Side-chain requirements of an antibody interface with the UPF0235 protein GXZ75_10815

A surface that mixes hydrophobic and charged side chains sets a binder two competing tasks: covering the nonpolar groups, and finding partners for any polar groups it deprives of water. A largely helical site on the bacterial UPF0235 protein GXZ75_10815 poses this problem to an antibody Fv. All structures and outcomes here are computed predictions, and none has been tested by experiment.

Target sequence: MSVINISEKDGKVTFKVKVQPRASKNELAGILGDEVKIRITAPPVDGEANKGVIRFFADLFQVPKAAVTIVSGLSSRSKTVEISGVNTSEVLKVLKK

Starting Fv: VH: QITLKESGPTLVKPTQTLTLTCSFSGFSLDTDGVGVGWIRQPPGKALEWLALISFFNIKWHTTSLKTRLTISKDTSKNQVVLTMTNMDPVDTATYYCARVLGNDDTGDRGLSIWGQGTTVTVSS VL: ELVLTQPPSVSAAPGQKVTISCSGSSSIIGRNRLSWYQQLPGTAPKLLIYDNNKRQSGIPDRFSGSKSGTSATLGITGLQTGDEADYYCGTNKFILEGGVFGGGTELTVL

A model of the two together, with the target as the first chain:
Amino acid sequence: MSVINISEKDGKVTFKVKVQPRASKNELAGILGDEVKIRITAPPVDGEANKGVIRFFADLFQVPKAAVTIVSGLSSRSKTVEISGVNTSEVLKVLKK
Amino acid sequence: QITLKESGPTLVKPTQTLTLTCSFSGFSLDTDGVGVGWIRQPPGKALEWLALISFFNIKWHTTSLKTRLTISKDTSKNQVVLTMTNMDPVDTATYYCARVLGNDDTGDRGLSIWGQGTTVTVSS
Amino acid sequence: ELVLTQPPSVSAAPGQKVTISCSGSSSIIGRNRLSWYQQLPGTAPKLLIYDNNKRQSGIPDRFSGSKSGTSATLGITGLQTGDEADYYCGTNKFILEGGVFGGGTELTVL
Repeated sequence: MSVINISEKDGKVTFKVKVQPRASKNELAGILGDEVKIRITAPPVDGEANKGVIRFFADLFQVPKAAVTIVSGLSSRSKTVEISGVNTSEVLKVLKK
Repeated sequence: QITLKESGPTLVKPTQTLTLTCSFSGFSLDTDGVGVGWIRQPPGKALEWLALISFFNIKWHTTSLKTRLTISKDTSKNQVVLTMTNMDPVDTATYYCARVLGNDDTGDRGLSIWGQGTTVTVSS
Repeated sequence: ELVLTQPPSVSAAPGQKVTISCSGSSSIIGRNRLSWYQQLPGTAPKLLIYDNNKRQSGIPDRFSGSKSGTSATLGITGLQTGDEADYYCGTNKFILEGGVFGGGTELTVL
């Protein structure tokens, strides 16, 4: 039973993400433990992988790129992502699909 | 110059599966930010949004047809494919594919370039 | 439910101004960027306005868009007989359910 660790404060939703860079395609890859797993095609160079993560979630949640922030794990495959302009219920519905 | 062209059967029988291909000319589907949507229009009726696949392979389907629609892209063939199962005479329409640019800081740019459409008739 | 509502028809004389409304819930209109499309008889739709109020390249400035609260509006000034067409508002993506078009508005130039 996978339960993502998600919190909401000051109009922002935060959750943990596990990133697989240099994948053959971009996709949501399910929930692994308390982390949302994603695959991105961007190379594992820190700047490019982080840009890919931001663009992926901005596209997924239909928010501007500025609304998506990696608040920890900039040099790690395990990151914490924060999104403005969505609520916990919306995020859970999208991530559990 | 970017152009999109729909291809597929013009006549299908009820219960059959429709497969439509959108071929993309002038740019590659792996070009930054490019997504493709499918829209249909029954004769004399309104546009109906069907499905979209983004540059990031994120897919959306209209809720009422979600179980019948599949959208995919093949970047190497520069094509996007729509499959619609269990066709019925009410699905008779002109089917369009259209290009969308991906989300940026200025927002969604809409369906900026449309194909000419392909008319599909569903009849016994 | 993802619904955009437009009047079925509007009419005006050449040279006049017409507006076409597009209504939805505040969650649809407020969370999504609206586009407007023109469909001349027998042709594929053409993008007029994107991102609520930005004109697509090549579209005359007599076409304008705005959005507020639960509605969006397409304005056409200096109406010409060649503007006689169907007009659709729409979005491409909504967080959970994808995009939608309004029912369309038939503009008649009398």

Numbering is sequential along each chain and follows no antibody scheme. At the start, heavy-chain Phe56 and Ile58 of CDR-H2 lie against a patch around target Phe56, heavy-chain Ser54 hydrogen-bonds to target Asp59, and heavy-chain Asp32 pairs with target Arg55. CDR-L3 covers target Phe61, Gln62, Lys93 and Val94, while light-chain Arg31 pairs with target Glu90. Each mutant is made from and compared with the template, meaning the best design so far.

1. Heavy-chain Asn57→Asp + light-chain Lys93→Arg alters an asparagine with no stable target contact and a lysine resting on target Gln62. The modelled interaction is essentially unchanged, and the template stays. The aspartate finds no partner, and the arginine only grazes target Gln62 and its surroundings, so neither appears to add anything useful.

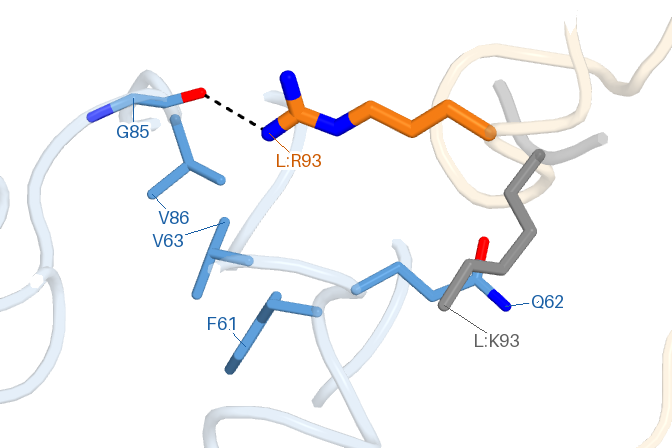
Light-chain Lys93→Arg near target Phe61, Gln62 and Val86, with the old binder overlaid on the new pose, the old side chain gray, the new one orange and target residues blue. Each close-up shows one of several predicted models, with close polar atoms joined by dashes; the text goes by what most predictions agree on, which may be fewer bonds.

2. Light-chain Ile95→Leu changes a CDR-L3 residue that lies against target Phe61. The mutant is superior by the score and becomes the template. Leucine contacts target Glu90, and heavy-chain Asp104 gains a salt bridge to target Lys65. Because the two side chains are isomers, the benefit probably comes from shape, with the branch moved one carbon away from the backbone.

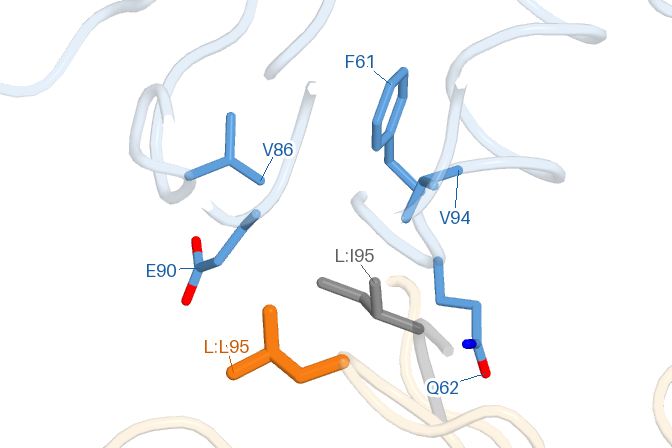
Light-chain Ile95→Leu among target Phe61, Glu90 and Val94.

3. Heavy-chain Trp60→Arg replaces an indole that brushes target Asp59, Leu60, Gln62 and Lys97. The modelled interaction gets much weaker. Arginine hydrogen-bonds to the backbone of target Leu60, while heavy-chain Asp104 loses its salt bridge. A flexible cation may be a poor substitute for a broad ring beside a target leucine and lysine.

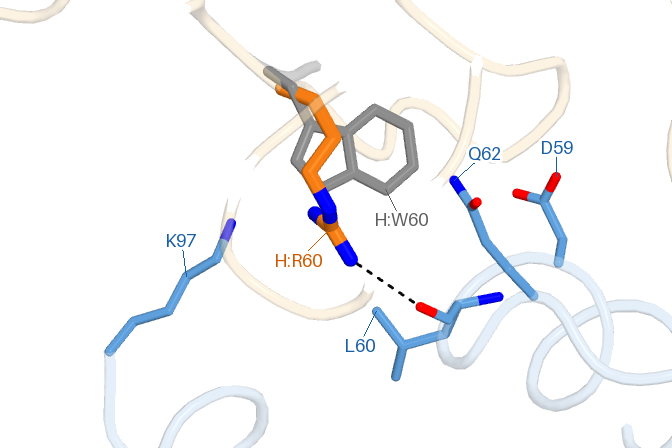
Heavy-chain Trp60→Arg with target Asp59, Leu60, Gln62 and Lys97.

4. Heavy-chain Gly107→Trp + light-chain Asn92→Ser changes two residues in light contact with target Gln62, the glycine also skimming target Val63 and Pro64. By the score, the pair is far inferior. Tryptophan reaches target Asp59, serine has no stable contact, and some packing is added elsewhere. These gains do not explain the decline, though replacing glycine may strain CDR-H3.

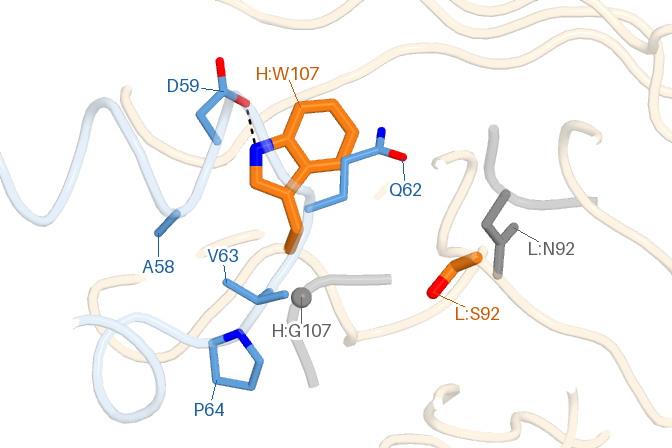
Heavy-chain Gly107→Trp + light-chain Asn92→Ser near target Asp59, Gln62 and Pro64.

5. Heavy-chain Ser54→Asp exchanges the residue that hydrogen-bonds to target Asp59. This mutant is far inferior by the score. It cannot be placed reliably on the target, so its contacts are unknown. A likely cause is that a hydrogen-bond donor has become a carboxylate facing another carboxylate.

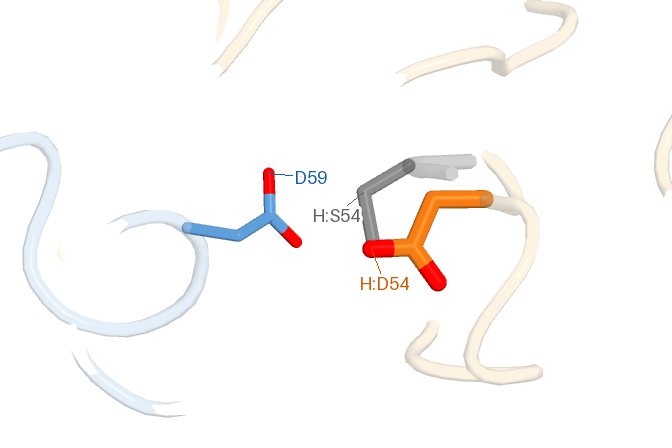
Heavy-chain Ser54→Asp beside target Asp59.

6. Heavy-chain Asp108→Asn neutralizes a CDR-H3 residue at the fringe of target Gln62. The modelled interaction gets weaker. Asparagine keeps that marginal contact and light-chain Arg33 meets target Pro64, but heavy-chain Asp104 loses its packing and salt bridge with target Lys65. The effect may therefore be indirect, through the conformation of the loop.

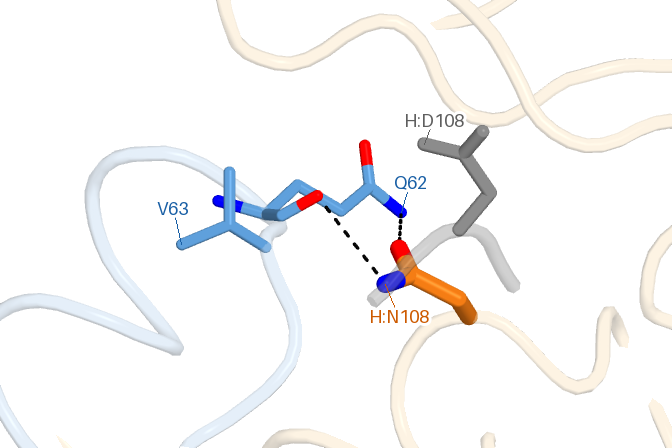
Heavy-chain Asp108→Asn near target Gln62 and Val63.

7. Heavy-chain Phe56→Met + heavy-chain Asp105→Glu replaces a ring seated among target Asn26, Arg55, Phe56 and Asp59, and an acid that just reaches target Pro64. The modelled interaction gets stronger, and both mutations enter the template. Methionine keeps the ring's partners, whereas glutamate has no stable contact. Heavy-chain Phe55 now meets target Asp59 and heavy-chain Asn103 meets target Gln62, although heavy-chain Asp104 loses its salt bridge. Flexible methionine may let CDR-H2 settle more closely, but this pair alone cannot assign the credit.

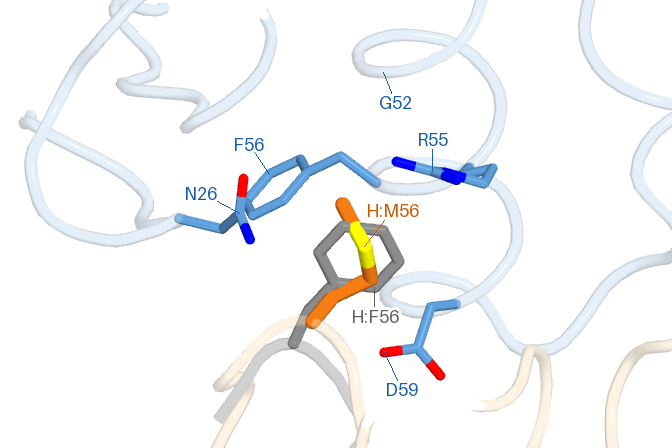
Heavy-chain Phe56→Met among target Asn26, Arg55, Phe56 and Asp59.

8. Heavy-chain Ser54→His + heavy-chain Asn103→His alters the serine bonded to target Asp59 and an asparagine that hydrogen-bonds to the target Ala58 backbone and lies against target Gln62 and Val63. The result is far inferior by the score. No reliable pose emerges. An imidazole may be too bulky for the serine's place, although either histidine could be responsible.

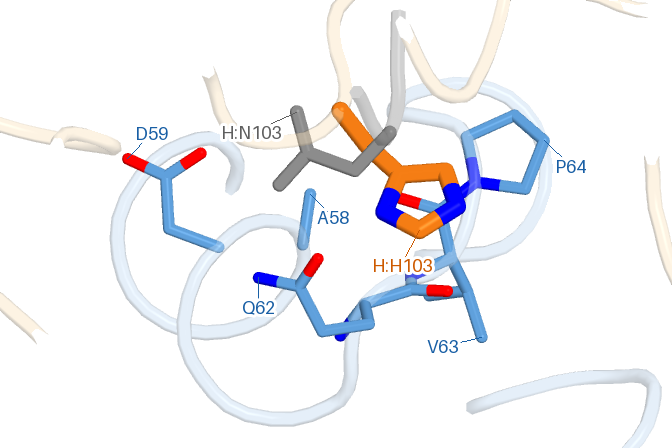
Heavy-chain Asn103→His near target Ala58, Gln62 and Val63.

9. Heavy-chain Ser54→Thr adds a methyl group to the hydrogen-bonding partner of target Asp59. The modelled interaction gets stronger, and threonine is carried forward. It retains the bond and also packs against that aspartate. Backbone hydrogen bonds appear from heavy-chain Asp30 to target Arg55 and from heavy-chain Met56 to target Asp59, while light-chain Arg31 loses its bond to the target Gly85 backbone. A small hydroxyl-bearing residue seems to suit this position, with the methyl improving the fit.

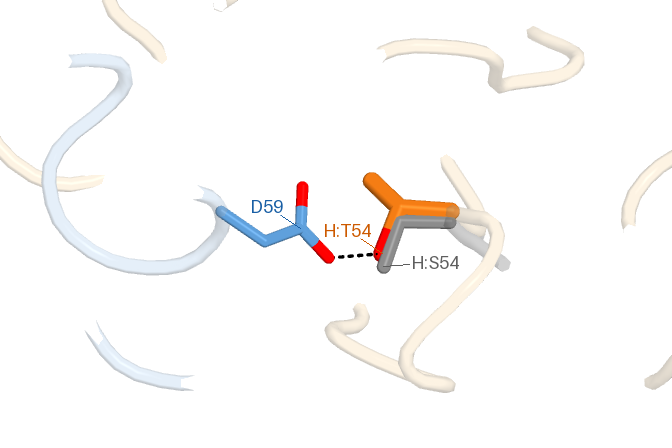
Heavy-chain Ser54→Thr beside target Asp59.

10. Heavy-chain Ile58→Met + heavy-chain Glu105→Trp changes an isoleucine covering target Phe56, Asp59 and Leu60, and a glutamate grazing target Pro64. A much weaker modelled interaction follows. Methionine covers the same residues, tryptophan only skims the surface around target Pro64, and heavy-chain Asp30 loses its bond to target Arg55. The cost could lie in giving up isoleucine's rigidity, in a poorly buried indole, or in both.

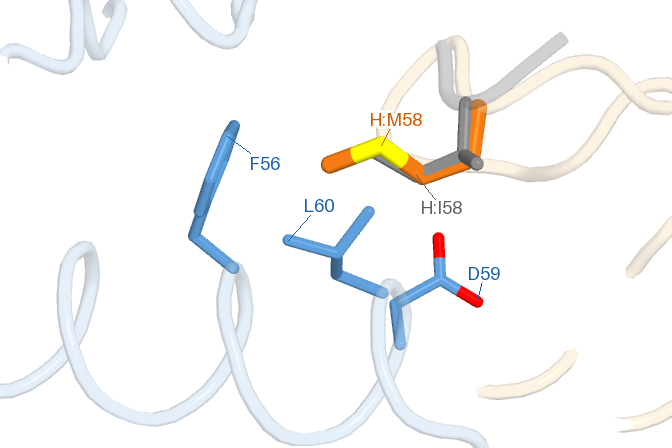
Heavy-chain Ile58→Met with target Phe56, Asp59 and Leu60.

11. Heavy-chain Glu105→Asp restores the original acid at a position in slight contact with target Pro64. By the score the mutant is level with the template, which keeps glutamate. Aspartate has no stable contact, though heavy-chain Trp60 gains one with target Val94. The length of this acid seems unimportant, which points to methionine as the useful mutation in mutant 7.

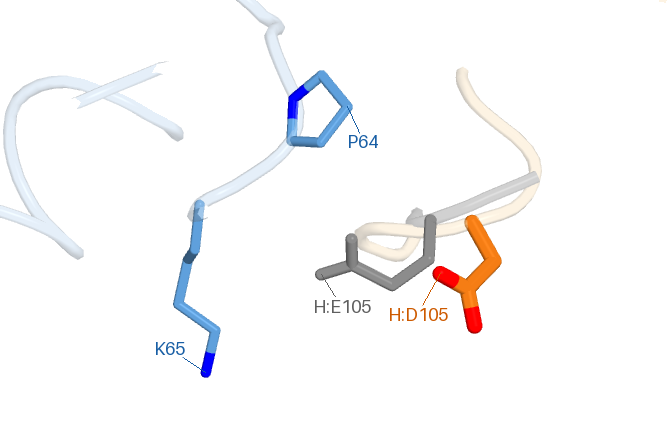
Heavy-chain Glu105→Asp near target Pro64 and Lys65.

12. Heavy-chain Met56→Leu + heavy-chain Asn103→Phe replaces the methionine spanning target Asn26, Arg55, Phe56 and Asp59, and an asparagine against target Gln62. The modelled interaction gets much weaker. Phenylalanine keeps the asparagine's contact, but leucine retains only target Asn26 and lacks the backbone bond to target Asp59. Heavy-chain Asp30 and Phe55 also release target Arg55. Branched leucine probably cannot follow methionine's path, though its effect is not isolated.

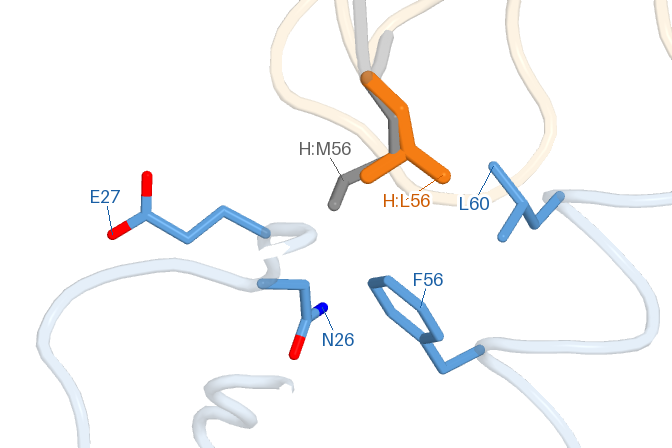
Heavy-chain Met56→Leu near target Asn26, Phe56 and Leu60, with the old binder overlaid on the new pose.

13. Heavy-chain Asp32→Tyr substitutes the CDR-H1 acid that forms salt bridges with target Arg55 and Lys65. The score places this mutant far below the template. The pose shifts, and tyrosine lies on target Asn26, Arg55, Phe56 and Asp59. Heavy-chain Asp30 and Met56 lose their backbone bonds. New contacts, including a salt bridge from heavy-chain Glu105 to target Lys65, apparently cannot offset the lost charge pairing and a ring intruding on the patch used by CDR-H2.

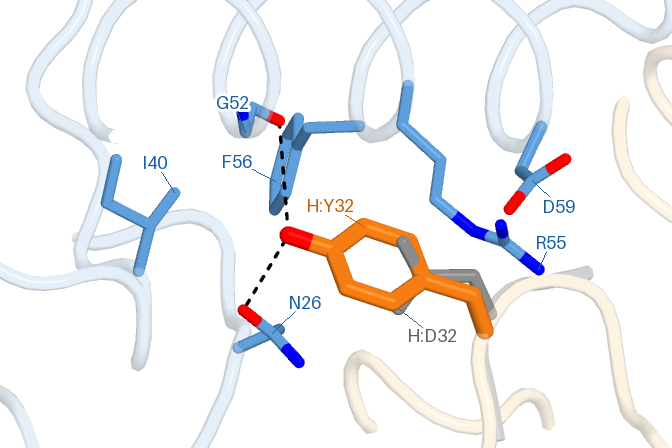
Heavy-chain Asp32→Tyr near target Asn26, Arg55, Phe56 and Asp59, with the old binder overlaid on the new pose.

14. Light-chain Ile29→Met + light-chain Lys93→Gly changes an isoleucine without stable target contact and a lysine that rests on target Gln62 and hydrogen-bonds to its backbone. Superior by the score, the pair joins the template. Methionine finds no target partner, while glycine and light-chain Leu95 both make backbone hydrogen bonds to target Gln62. Light-chain Glu97 gains a salt bridge to target Lys93, and light-chain Arg31 regains its bond to target Gly85. Glycine plausibly lets CDR-L3 approach more closely, but an indirect contribution from methionine remains possible.

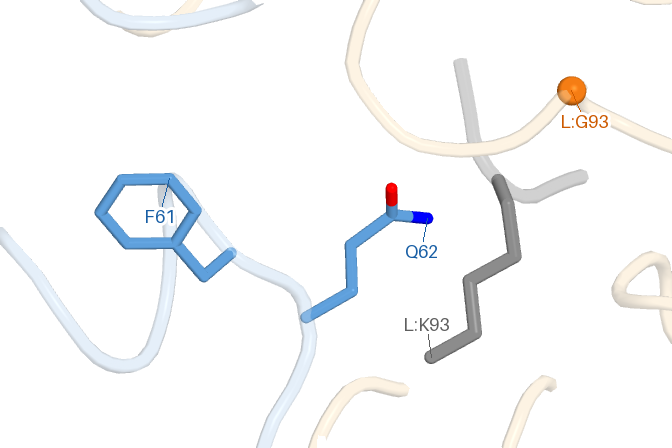
Light-chain Lys93→Gly beside target Phe61 and Gln62.

15. Heavy-chain Asn103→Asp places a charge on a residue that now has no stable target contact. The modelled interaction gets weaker. Aspartate likewise finds no partner, and the bond from heavy-chain Asp30 to target Arg55 disappears. Contacts at the mutated position do not explain the result.

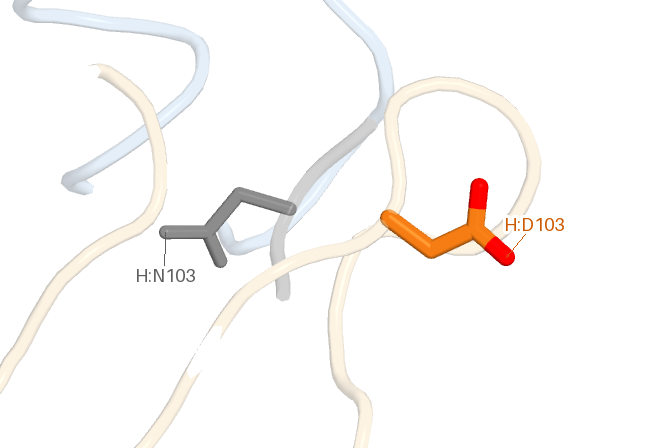
Heavy-chain Asn103→Asp, with the old binder overlaid on the new pose and no target residue close enough to draw.

16. Heavy-chain Met56→Phe returns the original ring to the position contacting target Asn26, Arg55, Phe56 and Asp59. The reversion is far inferior by the score. Phenylalanine touches the same residues but lacks the backbone bond to target Asp59. Heavy-chain Phe55 loses its packing and heavy-chain Asp30 its bond, although heavy-chain Asp104 recovers its salt bridge. This single mutation isolates the preference for methionine, which probably fills the site while leaving its neighbours room to engage.

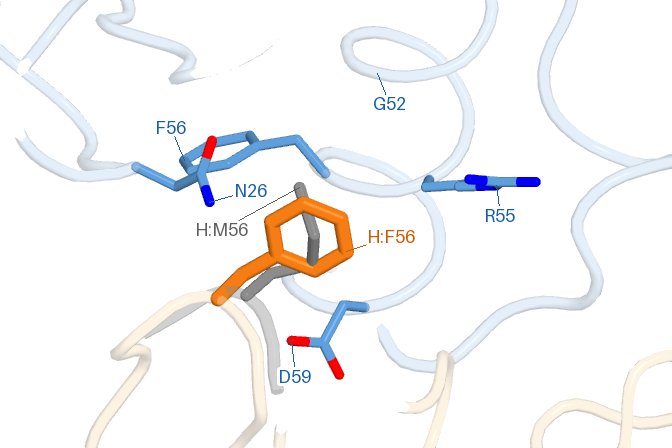
Heavy-chain Met56→Phe among target Asn26, Arg55, Phe56 and Asp59.

17. Light-chain Leu95→Ile + light-chain Leu96→Phe alters adjacent leucines. The first covers target Phe61, Glu90 and Val94 and bonds through its backbone to target Gln62; the second rests on target Lys97. The modelled interaction gets weaker. Isoleucine loses target Phe61 and the backbone bond, while phenylalanine moves onto target Glu90 and Lys93. Heavy-chain Lys59 and Trp60 pick up target Lys97, and heavy-chain Asp30 loses its bond. Branching next to the backbone may fit poorly here, consistent with mutant 2, but phenylalanine could share the responsibility.

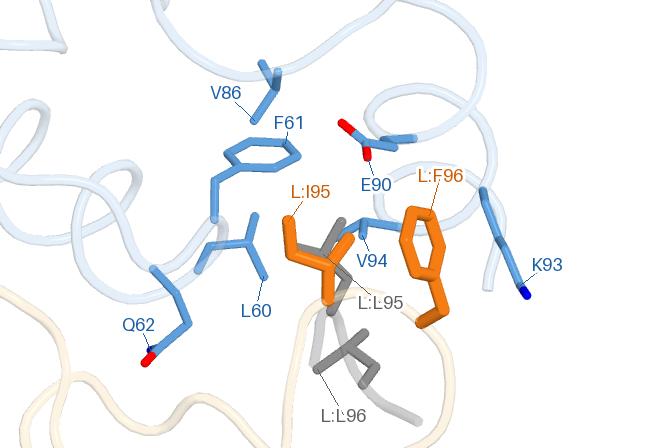
Light-chain Leu95→Ile + light-chain Leu96→Phe with target Phe61, Gln62, Glu90, Lys93 and Val94.

18. Heavy-chain Asn57→Asp + heavy-chain Gly102→Ser changes an asparagine that now lies against target Asn26 and bonds to its backbone, and a glycine without stable target contact. By the score, the mutant is far inferior. Aspartate keeps those contacts and adds a hydrogen bond to the same residue, serine makes none, and heavy-chain Met56 loses its backbone bond to target Asp59. Serine may distort CDR-H3, since the aspartate is tolerated in mutant 1, but there it does not engage the target, so the cause remains uncertain.

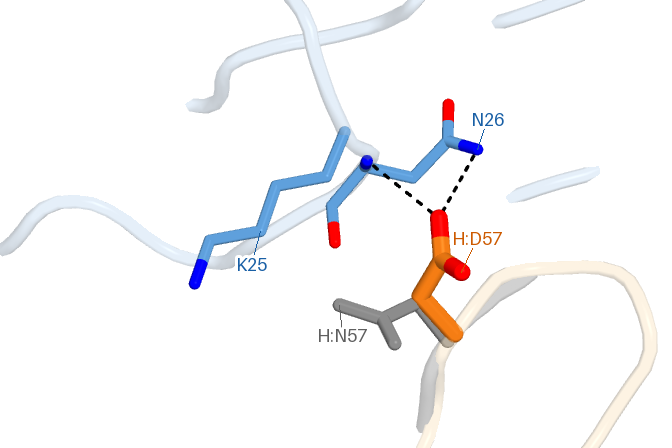
Heavy-chain Asn57→Asp near target Lys25 and Asn26.

The best design overall is mutant 14, whose modelled interaction is much stronger than that of the starting Fv and whose interface is predicted with confidence. It carries heavy-chain Ser54→Thr + Phe56→Met + Asp105→Glu and light-chain Ile29→Met + Lys93→Gly + Ile95→Leu.

Final Fv: VH: QITLKESGPTLVKPTQTLTLTCSFSGFSLDTDGVGVGWIRQPPGKALEWLALITFMNIKWHTTSLKTRLTISKDTSKNQVVLTMTNMDPVDTATYYCARVLGNDETGDRGLSIWGQGTTVTVSS VL: ELVLTQPPSVSAAPGQKVTISCSGSSSIMGRNRLSWYQQLPGTAPKLLIYDNNKRQSGIPDRFSGSKSGTSATLGITGLQTGDEADYYCGTNGFLLEGGVFGGGTELTVL

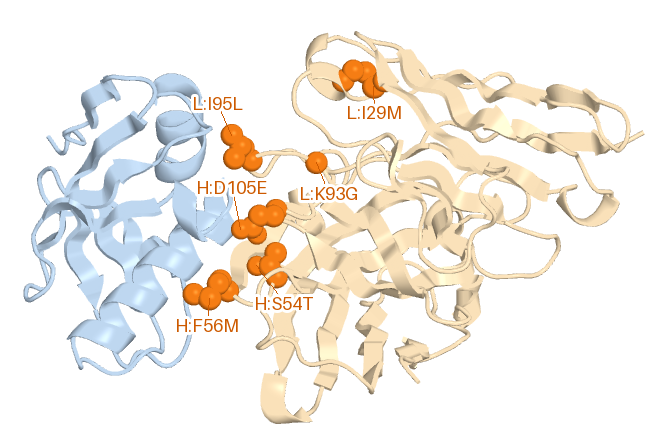
The whole final complex, with the target pale blue, the binder pale orange and side chains that differ from the start as orange spheres.

The predictions favor a binder that fits CDR-H2 closely against the target helix bearing Arg55, Phe56, Asp59 and Leu60. Heavy-chain position 54 calls for a small hydroxyl donor, preferably threonine, and heavy-chain position 56 for flexible, unbranched methionine. Heavy-chain Phe55 and Ile58 supply the surrounding hydrophobic contact, with Trp60 best retained at the edge, and an acid at heavy-chain position 32 pairs with target Arg55 and Lys65.

On the light chain, they favor leucine at position 95 over target Phe61 and Val94 and, less certainly, glycine at position 93, with both backbones bonding to target Gln62. Complementary charges complete the rim: light-chain Arg31 faces target Glu90, and light-chain Glu97 faces target Lys93 and Lys97.

In the heavy chain, the predictions disfavor an acid at position 54 or 103, an aromatic ring at 32 or 56, arginine at 60 and neutralization of Asp108. Replacing the CDR-H3 glycines also looks risky, although that evidence comes only from paired mutations. Added contacts alone are a poor guide, since the favored designs gain theirs while preserving the close fit around target Arg55 and Asp59.